Design notes: a nanobody against a cyclic nucleotide-binding domain protein

The target is a cyclic nucleotide-binding domain-containing protein from Flavobacteriaceae.

Target sequence: MIDAEILLRYNGFIREFNKSDVIVVQGEEAKYYHQIVEGKVKMSNLNDEGKEFIQGIFSDGESFGEPPLFIGINYPTSAIALTHSSIILIAKEDFFRLLKKEKECCYELLQFLCYRLYYKSIMAPKISCNDSEKRVLTLLGFVKNRQRGKGELRIELTRQQIADMTGLRVETVIRAIKELEKKHLLRIERGKLFI

Starting nanobody, the first reference: QVQLQESGGGLVQPGGSLRLSCAASGFTSSILYYRWYRQAPGEEREFVAFITVQDDVTNYADSVKGRFTISRDNGKNTLYLQMNSLKPEDTAVYFCVARTSKGINSWGQGTQVTVSS

Predicted starting complex, target first:
């Protein structure tokens, strides 16, 4: 994403977050762009019953919190550290100044946001559909397509995380994964998923 | 590539103190921050402490908060970990790590800390 040295030049700063720390609270004023230097962060919502839906899990070089800055809304989701994470923060005003002066950064950010929009466009119809195997397979396909590597990918998502990202119950995910294995669309080895 | 060398480890009684040092050299790019990690035998590596180079902002694992203090010596490129009120659970090999602006983590060789009566 944006080079760390560029972010720091425009008054960006680095903060460390412990596992389970809340970095962004849903509903709070959007003041910062966030970029992960190293770590893992989930973006999630809670419904009125306290059930979590994971919008995404992001890692090194990925950003979050920027769309609300552009459109002038509060954060629509929370960001929670899944591991010890080092995050660059840059205030809204400095971030916009950076984007005006650094055209290449602006283009990279646009491309990144387009990929996230594409994911949501594909997943939204699947969430309304009754085929749990298709929902799970589509999610895992997105995870694999974000990889640059070749060959078989080990999926690092837990069954519960897959459930939270697909809007399924975990028991349904477990059954869907077993059916996908029977169809040779994924492989299970010692509880670990490979596609 | 940044090179790191830890020192100051050793044997100490419970309740005692140690000060670890980490000398950094060989800079080819800016260092963003330092971390201390530790690893007990048969265990996974555990985060201990963090400090930023830009403004010396610190963070600590809950298990060491209030007992350990990370710091830097201005101008000497030396990182410290002051460890007070040591417990047997703090026994581990301690590693310093530097993260560069180019996305590289450089690790030291580690120094053994043993807390035993």
């Amino acid at each position: 994403m944006i080079d760390a040295e560029i972010l720091l030049r425009y008054n960006g700063f680095i903060r460390e977050f412990n596992k389970s720390d809340v970095i962004v609270v849903q509903g709070e004023e959007a003041k910062y762009y966030h970029q992960i230097v190293e770590g893992k962060v989930k973006m999630s919502n809670l419904n009125d019953e306290g059930k979590e839906f994971i919008q995404g899990i992001f890692s090194d070089g990925e950003s979050f919190g920027e769309p609300p800055l552009f459109i002038g809304i509060n954060y629509p989701t929370s960001a929670i550290a899944l591991t010890h994470s080092s995050i660059i923060l840059i205030a809204k005003e400095d971030f916009f100044r950076l984007l005006k002066k650094e055209k290449e950064c602006c283009y990279e950010l646009l491309q990144f946001l387009c990929y996230r929009l594409y994911y949501k466009s594909i997943m939204a119809p699947k969430i309304s559909c009754n085929d749990s195997e298709k929902r799970v397979l589509t999610l895992l396909g997105f995870v694999k397509n974000r990889q640059r590597g070749k060959g078989e990918l080990r999926i690092e998502l837990t069954r519960q995380q897959i459930a939270d990202m697909t809007g399924l119950r975990v028991e349904t995910v477990i059954r869907a994964i077993k059916e996908l294995e029977k169809k040779h669309l994924l492989r299970i080895e010692r509880g670990k998923l490979f596609i | 590539q940044v090179q790191l060398q830890e020192s100051g480890g050793g044997l100490v009684q419970p309740g005692g103190s140690l000060r670890l040092s980490c000398a950094a050299s060989g800079f080819t790019s800016s260092i963003l921050y330092y971390r201390w990690y530790r690893q007990a035998p048969g265990e996974e590596r555990e985060f201990v402490a963090f400090i930023t180079v830009q403004d010396d902002v610190t963070n600590y694992a809950d298990s060491v908060k209030g007992r350990f203090t990370i710091s830097r010596d201005n101008g000497k490129n030396t990182l410290y970990l002051q460890m007070n009120s040591l417990k047997p659970e703090d026994t581990a090999v301690y590693f310093c790590v530097a993260r560069t602006s180019k996305g590289i983590n450089s690790w030291g060789q580690g120094t053994q800390v043993t807390v035993s009566s």

Every structure and every binding effect described here is computed, not measured at the bench. Residues are numbered sequentially along each chain.

The first design carries one swap, Y33Q, in CDR1. In the reference, binder Tyr33 packs against target Ile14, Val37, Glu38 and Ser86, and hydrogen-bonds to Glu38 and Ser86. Versus the reference, the Y33Q variant is probably the weaker binder, by a wide margin. The model finds no placement for Gln33 that it trusts. Glutamine is polar but has no aromatic ring, so it probably covers Ile14 and Val37 less well. The reference stays.

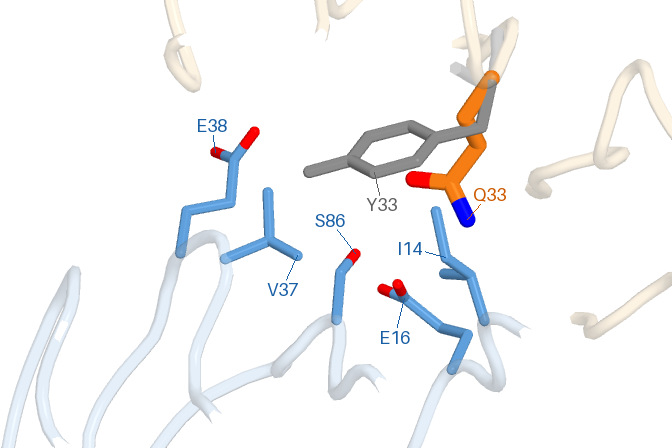
Close-up of Y33Q laid onto the earlier design's pose, old side chain gray, new one orange, and target Ile14, Glu16, Val37, Glu38 and Ser86 blue. Throughout, dashed lines are the polar contacts of just the one model drawn; the text follows the consensus of the predictions, so the two can differ.

The next design combines L32F in CDR1, F50Y in CDR2 and R99Y in CDR3. Binder Leu32 packs on target Ile14, and Phe50 on target Glu16. Arg99 packs on target Val37 and Glu38, forms a salt bridge with Glu38 and hydrogen-bonds to the backbone of Val37. Per the model, binding after the three swaps moves sharply downward relative to the reference. No reliable pose comes back. Losing the positive charge at 99 may contribute, but the swaps are not separated here. The reference is unchanged.

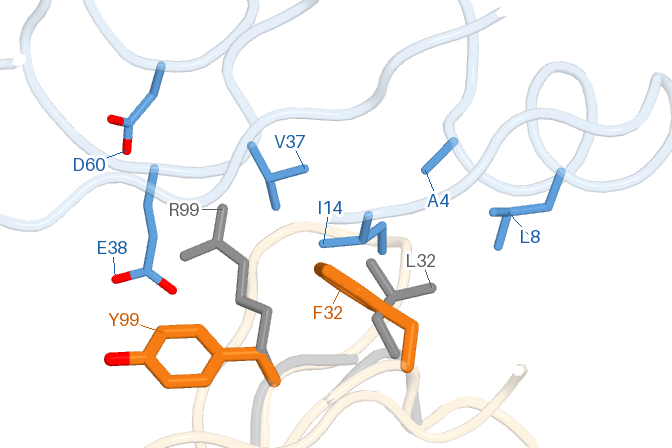
Close-up of L32F and R99Y laid onto the earlier design's pose, with target Ala4, Leu8, Ile14, Val37, Glu38 and Asp60.

Position 33 comes up again with Y33D, which replaces the same tyrosine and its contacts with Ile14, Val37, Glu38 and Ser86 of the target. Following Y33D, this binder is predicted to bind the target much more weakly. The modelled interface is again too uncertain to read. Aspartate is negatively charged, and is likely to be repelled by target Glu38. The swap is dropped.

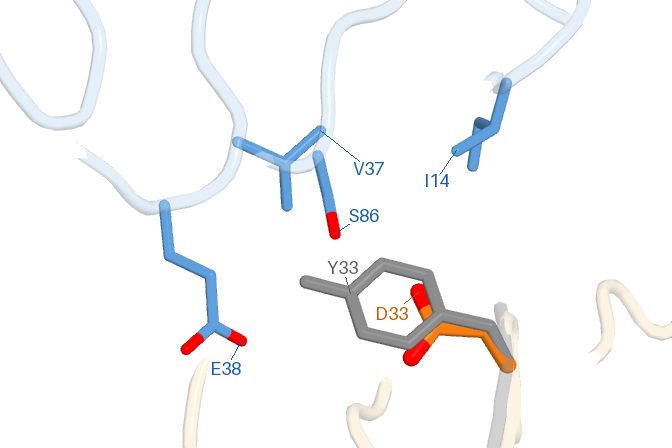
Close-up of Y33D laid onto the earlier design's pose, with target Ile14, Val37, Glu38 and Ser86.

Another design pairs F50Q with R99E. Binder Phe50 packs on target Glu16, while Arg99 holds target Glu38 by a salt bridge and also touches Val37. It is through F50Q and R99E that the binder is modified, and its predicted affinity for the target falls steeply. No new contacts can be assigned with confidence. R99E puts a negative charge where a positive one faced Glu38, a likely source of repulsion, though F50Q may share the blame. The reference stays.

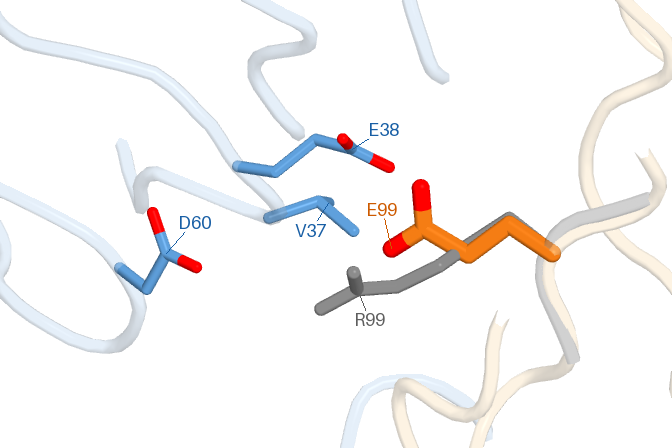
Close-up of R99E laid onto the earlier design's pose, with target Val37, Glu38 and Asp60.

R99G then changes CDR3 position 99 alone, taking away the arginine that packs on target Val37 and Glu38 and pairs with Glu38. The log line reads: mut=R99G vs ref=the reference -> predicted far worse. The model cannot place the variant dependably. Glycine has no side chain, so neither the charge pairing nor the packing can be replaced, which probably explains the drop. Arg99 remains in the reference.

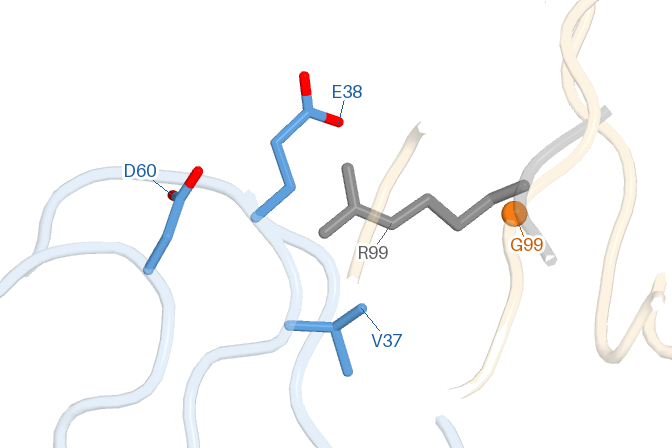
Close-up of R99G, with target Val37, Glu38 and Asp60.

The next design makes two swaps in CDR2, V57A and N59T. Binder Val57 packs on target Arg15; Asn59 packs on target Glu16 and hydrogen-bonds to Asn18. Against the target, the double variant is predicted to perform better than the reference. Ala57 still packs on Arg15. Thr59 still packs on Glu16, but its side chain now hydrogen-bonds to the backbone of Glu16 instead of reaching Asn18. That new bond may help, though the two swaps are not tested apart. Both are carried forward, and this design becomes the reference.

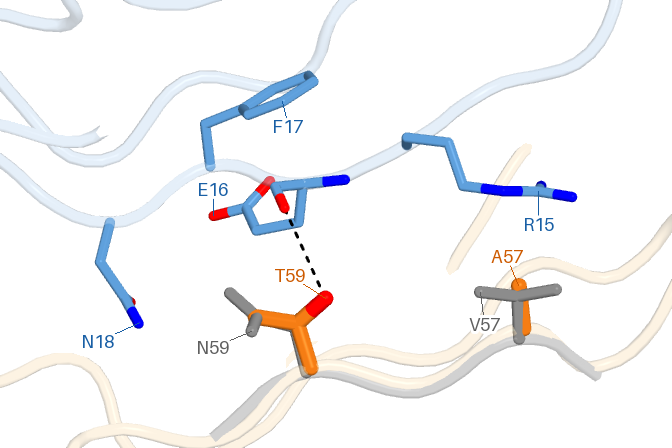
Close-up of N59T and V57A, with target Arg15, Glu16, Phe17 and Asn18.

On this new reference, Y33R replaces the CDR1 tyrosine, which still packs on target Ile14, Val37, Glu38 and Ser86 and hydrogen-bonds to the last two. Versus the reference, the Y33R variant is probably much the weaker binder. Its pose is not trustworthy. A positive charge ought to suit Glu38, so simple charge matching does not account for this result, and there are no contacts to explain it. Tyr33 stays.

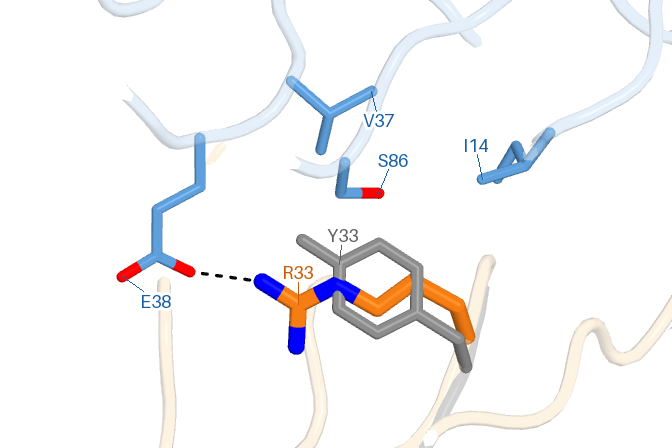
Close-up of Y33R, with target Ile14, Val37, Glu38 and Ser86.

Y33F and T52I come together next. Binder Tyr33 has the contacts just described, and Thr52 in CDR2 packs on target Ile14. Per the model, binding after Y33F and T52I, relative to the reference, moves far downward. The arrangement at the interface is left unresolved. Phenylalanine keeps the ring but lacks the hydroxyl, so lost hydrogen bonding is a plausible cause, with the effect of T52I unknown. Neither swap is kept.

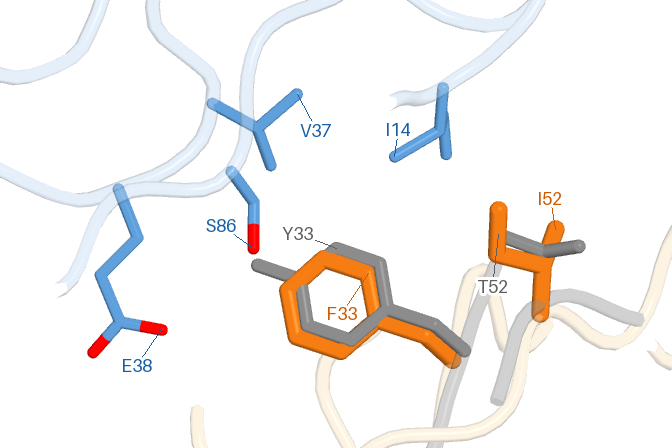
Close-up of Y33F and T52I, with target Ile14, Val37, Glu38 and Ser86.

Three swaps follow: L32Q and R35S in CDR1, and T59R in CDR2. Binder Leu32 packs on target Ile14. Arg35 forms salt bridges with target Glu16 and Glu38, packs on Glu38 and hydrogen-bonds to Ser86. Thr59 packs on Glu16 and bonds to its backbone. Following these swaps, this binder is predicted to bind the target far more weakly. No settled pose emerges. R35S removes a charge that answers two acidic residues, a likely loss, but the trio cannot be untangled. The reference holds.

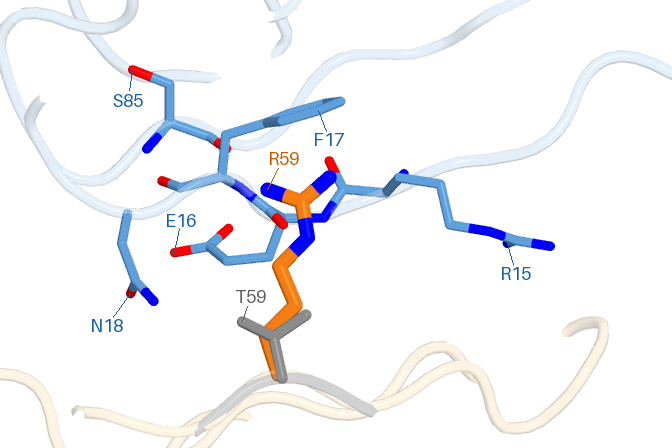
Close-up of T59R laid onto the earlier design's pose, with target Arg15, Glu16, Phe17, Asn18 and Ser85.

F50L is a single swap in CDR2, where binder Phe50 now packs on target Arg15 and Glu16. It is through F50L that the binder is modified, and its predicted affinity for the target drops heavily. The model offers no dependable contacts for Leu50. Leucine is still greasy but smaller and not aromatic, so it may fill this spot less well. Phe50 stays.

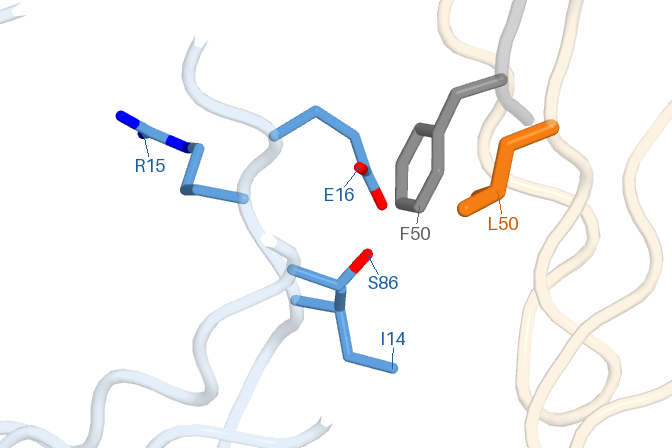
Close-up of F50L, with target Ile14, Arg15, Glu16 and Ser86.

The next design joins S30Y and Y33S in CDR1 with R99Y in CDR3. Binder Ser30 hydrogen-bonds to target Glu5, Tyr33 covers Ile14, Val37, Glu38 and Ser86, and Arg99 pairs with Glu38 while packing on Val37. The log line reads: mut=S30Y, Y33S, R99Y vs ref=the reference -> predicted far worse. The new side chains have no confident placement. Serine is much smaller than tyrosine and R99Y gives up a charge, so either could weaken the site. All three are dropped.

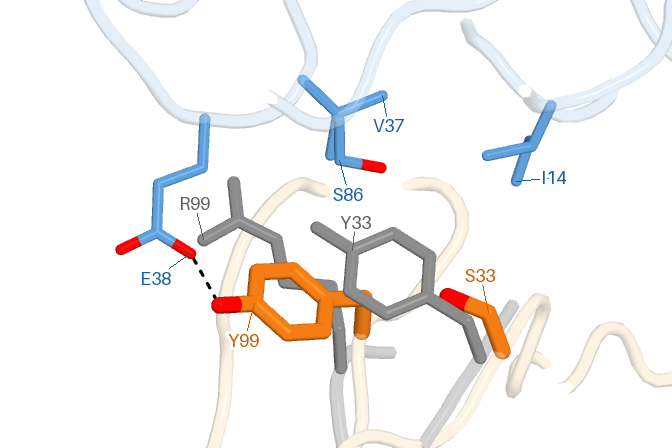
Close-up of R99Y and Y33S, with target Ile14, Val37, Glu38 and Ser86.

Y33V, T59N and R99V are combined next, with T59N restoring the original asparagine. Binder Tyr33 and Arg99 both engage target Val37 and Glu38, and Thr59 holds Glu16. Against the target, the triple variant is predicted to perform far worse than the reference. Here a shifted pose can be read. Val33 packs on Ile14 and Glu16, Asn59 only grazes Asn18, and Val99 has slight contact with Val37, Glu38 and Ser86. Binder Arg35 also leaves Glu38 for His84. Valine cannot pair with Glu38's charge, which probably matters. The reference is unchanged.

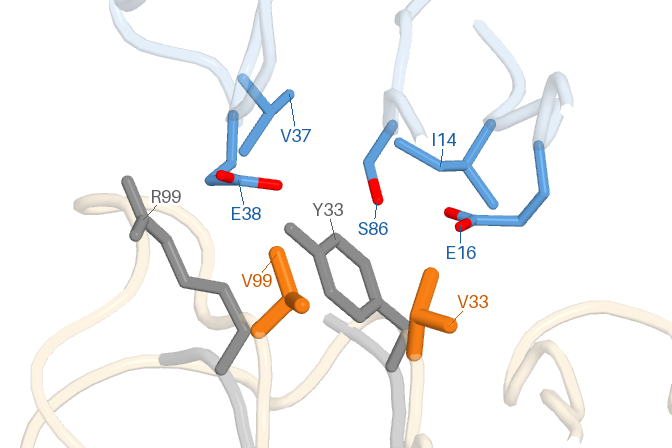
Close-up of Y33V and R99V, with target Ile14, Glu16, Val37, Glu38 and Ser86.

Y33R returns, now with T52A in CDR2 and N105T in CDR3. Besides the tyrosine contacts, the reference has binder Thr52 packing on target Ile14 and Asn105 hydrogen-bonding to Glu38. Versus the reference, this variant is probably the stronger binder. Arg33 packs on Ile14 and forms salt bridges with Glu16 and Glu38. Ala52 makes only slight contact with Ile14, and Thr105 has no lasting contact. Elsewhere, binder Leu32 gains target Leu8 and Lys102 packs on Glu5, while Arg35 gives up its packing on Glu38 and its bond to Ser86. The two salt bridges likely help, but Y33R alone failed in the same background, so one or both companions seem to matter. All three swaps join the reference.

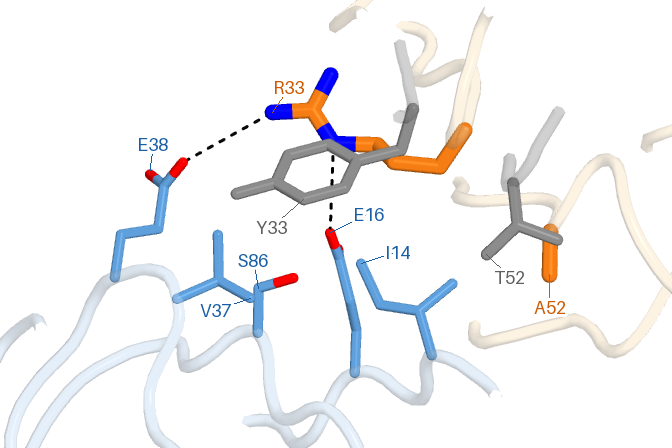
Close-up of Y33R and T52A, with target Ile14, Glu16, Val37, Glu38 and Ser86.

S101I changes one CDR3 residue. Binder Ser101 packs on target Glu5 and hydrogen-bonds to it. Per the model, binding after S101I, relative to the reference, moves upward. Ile101 packs on both Glu5 and Leu8, while Lys102 no longer packs on Glu5. The larger, greasy side chain suits Leu8, which probably outweighs the lost hydrogen bond. Ile101 is carried forward.

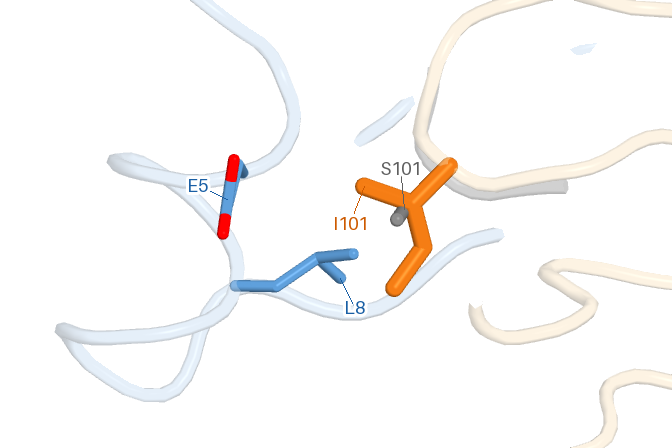
Close-up of S101I, with target Glu5 and Leu8.

T59S in CDR2 is paired with R99E in CDR3. Binder Thr59 packs on target Glu16 and bonds to its backbone; Arg99, in the present reference, only packs on Val37. Following T59S and R99E, this binder is predicted to bind the target much more weakly. Ser59 keeps both threonine contacts, while Glu99 merely grazes Val37. New hydrogen bonds, from Arg33 to target Ser86 and from binder Asp62 to target Asn18, do not rescue it. The negative charge at 99, near Glu38, is the likelier culprit, though the pair is not split. The reference stays.

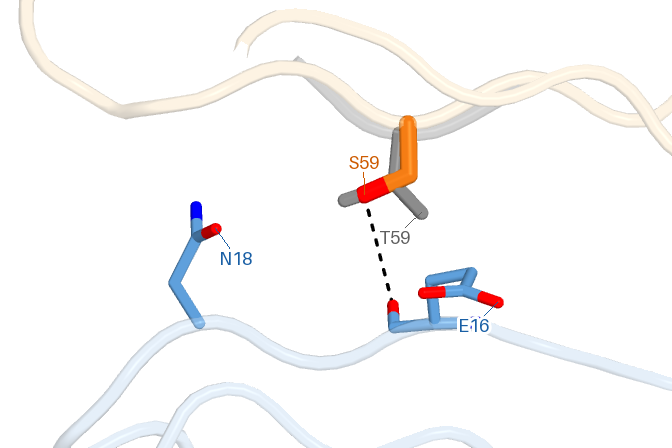
Close-up of T59S, with target Glu16 and Asn18.

F50Y acts alone in CDR2, on a phenylalanine that now packs on target Ile14, Arg15 and Glu16. It is through F50Y that the binder is modified, and its predicted affinity for the target falls by a large step. No confident pose is available to show why. Tyrosine keeps the ring and adds a polar hydroxyl, which this packed spot may not accommodate. Phe50 is retained.

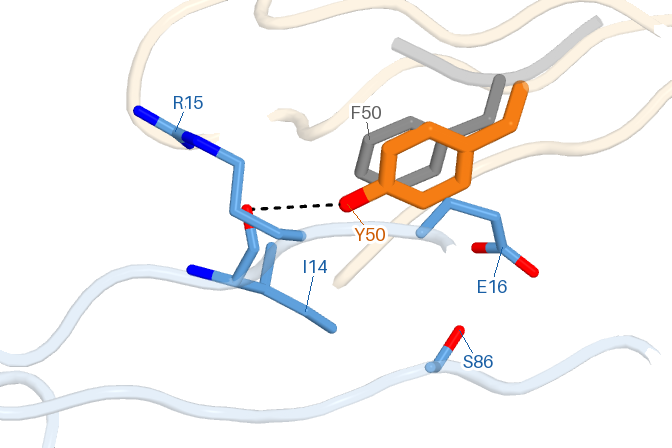
Close-up of F50Y, with target Ile14, Arg15, Glu16 and Ser86.

The best design is therefore the one reached with S101I, carrying Y33R, T52A, V57A, N59T, S101I and N105T. It is predicted to bind far better than the starting nanobody.

Final design: QVQLQESGGGLVQPGGSLRLSCAASGFTSSILRYRWYRQAPGEEREFVAFIAVQDDATTYADSVKGRFTISRDNGKNTLYLQMNSLKPEDTAVYFCVARTIKGITSWGQGTQVTVSS

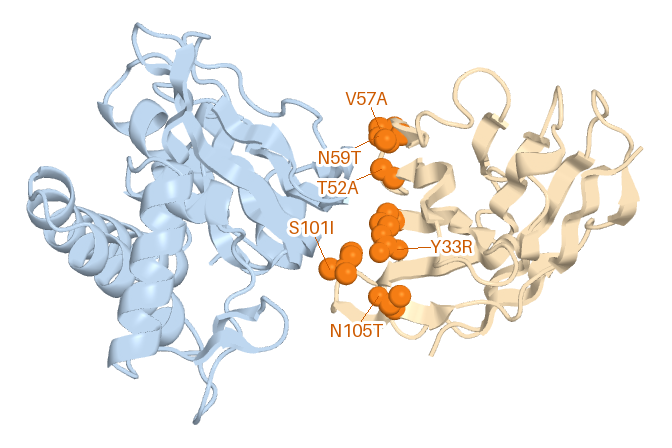
The whole final complex, target pale blue and binder pale orange, with the side chains that differ from the start as orange spheres.

Taken together, the predictions favor a binder that brings positive charge to target Glu16 and Glu38 and greasy side chains to the surface around them. Arg33 and Arg35 both pair with these two acids in the final model. Arg33 comes with a condition: it is favored alongside T52A and N105T, whereas without them tyrosine is the better choice. Aspartate at 33 is one to avoid. Arg35 is best kept, although its only replacement, serine, was tried among other swaps.

Position 99 also favors arginine. Glycine fails there on its own, and tyrosine, valine and glutamate appear only in combinations that fail. Position 50 wants phenylalanine: leucine and tyrosine each fail alone, so neither greasiness nor an aromatic ring is enough by itself. Leu32, resting on target Leu8 and Ile14, looks worth keeping, with less certainty because its replacements never stood alone.

At the edge near target Glu5 and Leu8, isoleucine at 101 is favored over serine, and Lys102 forms a salt bridge with Glu5 in the final model. In CDR2, threonine at 59 bonds to the backbone of Glu16 and alanine at 57 is enough to pack on Arg15, though their benefit was seen only as a pair. Asp55, never varied, keeps its salt bridge with Arg15. Above all, the predictions warn against placing negative charge beside Glu38, and against assuming that a swap which fails alone will also fail in company.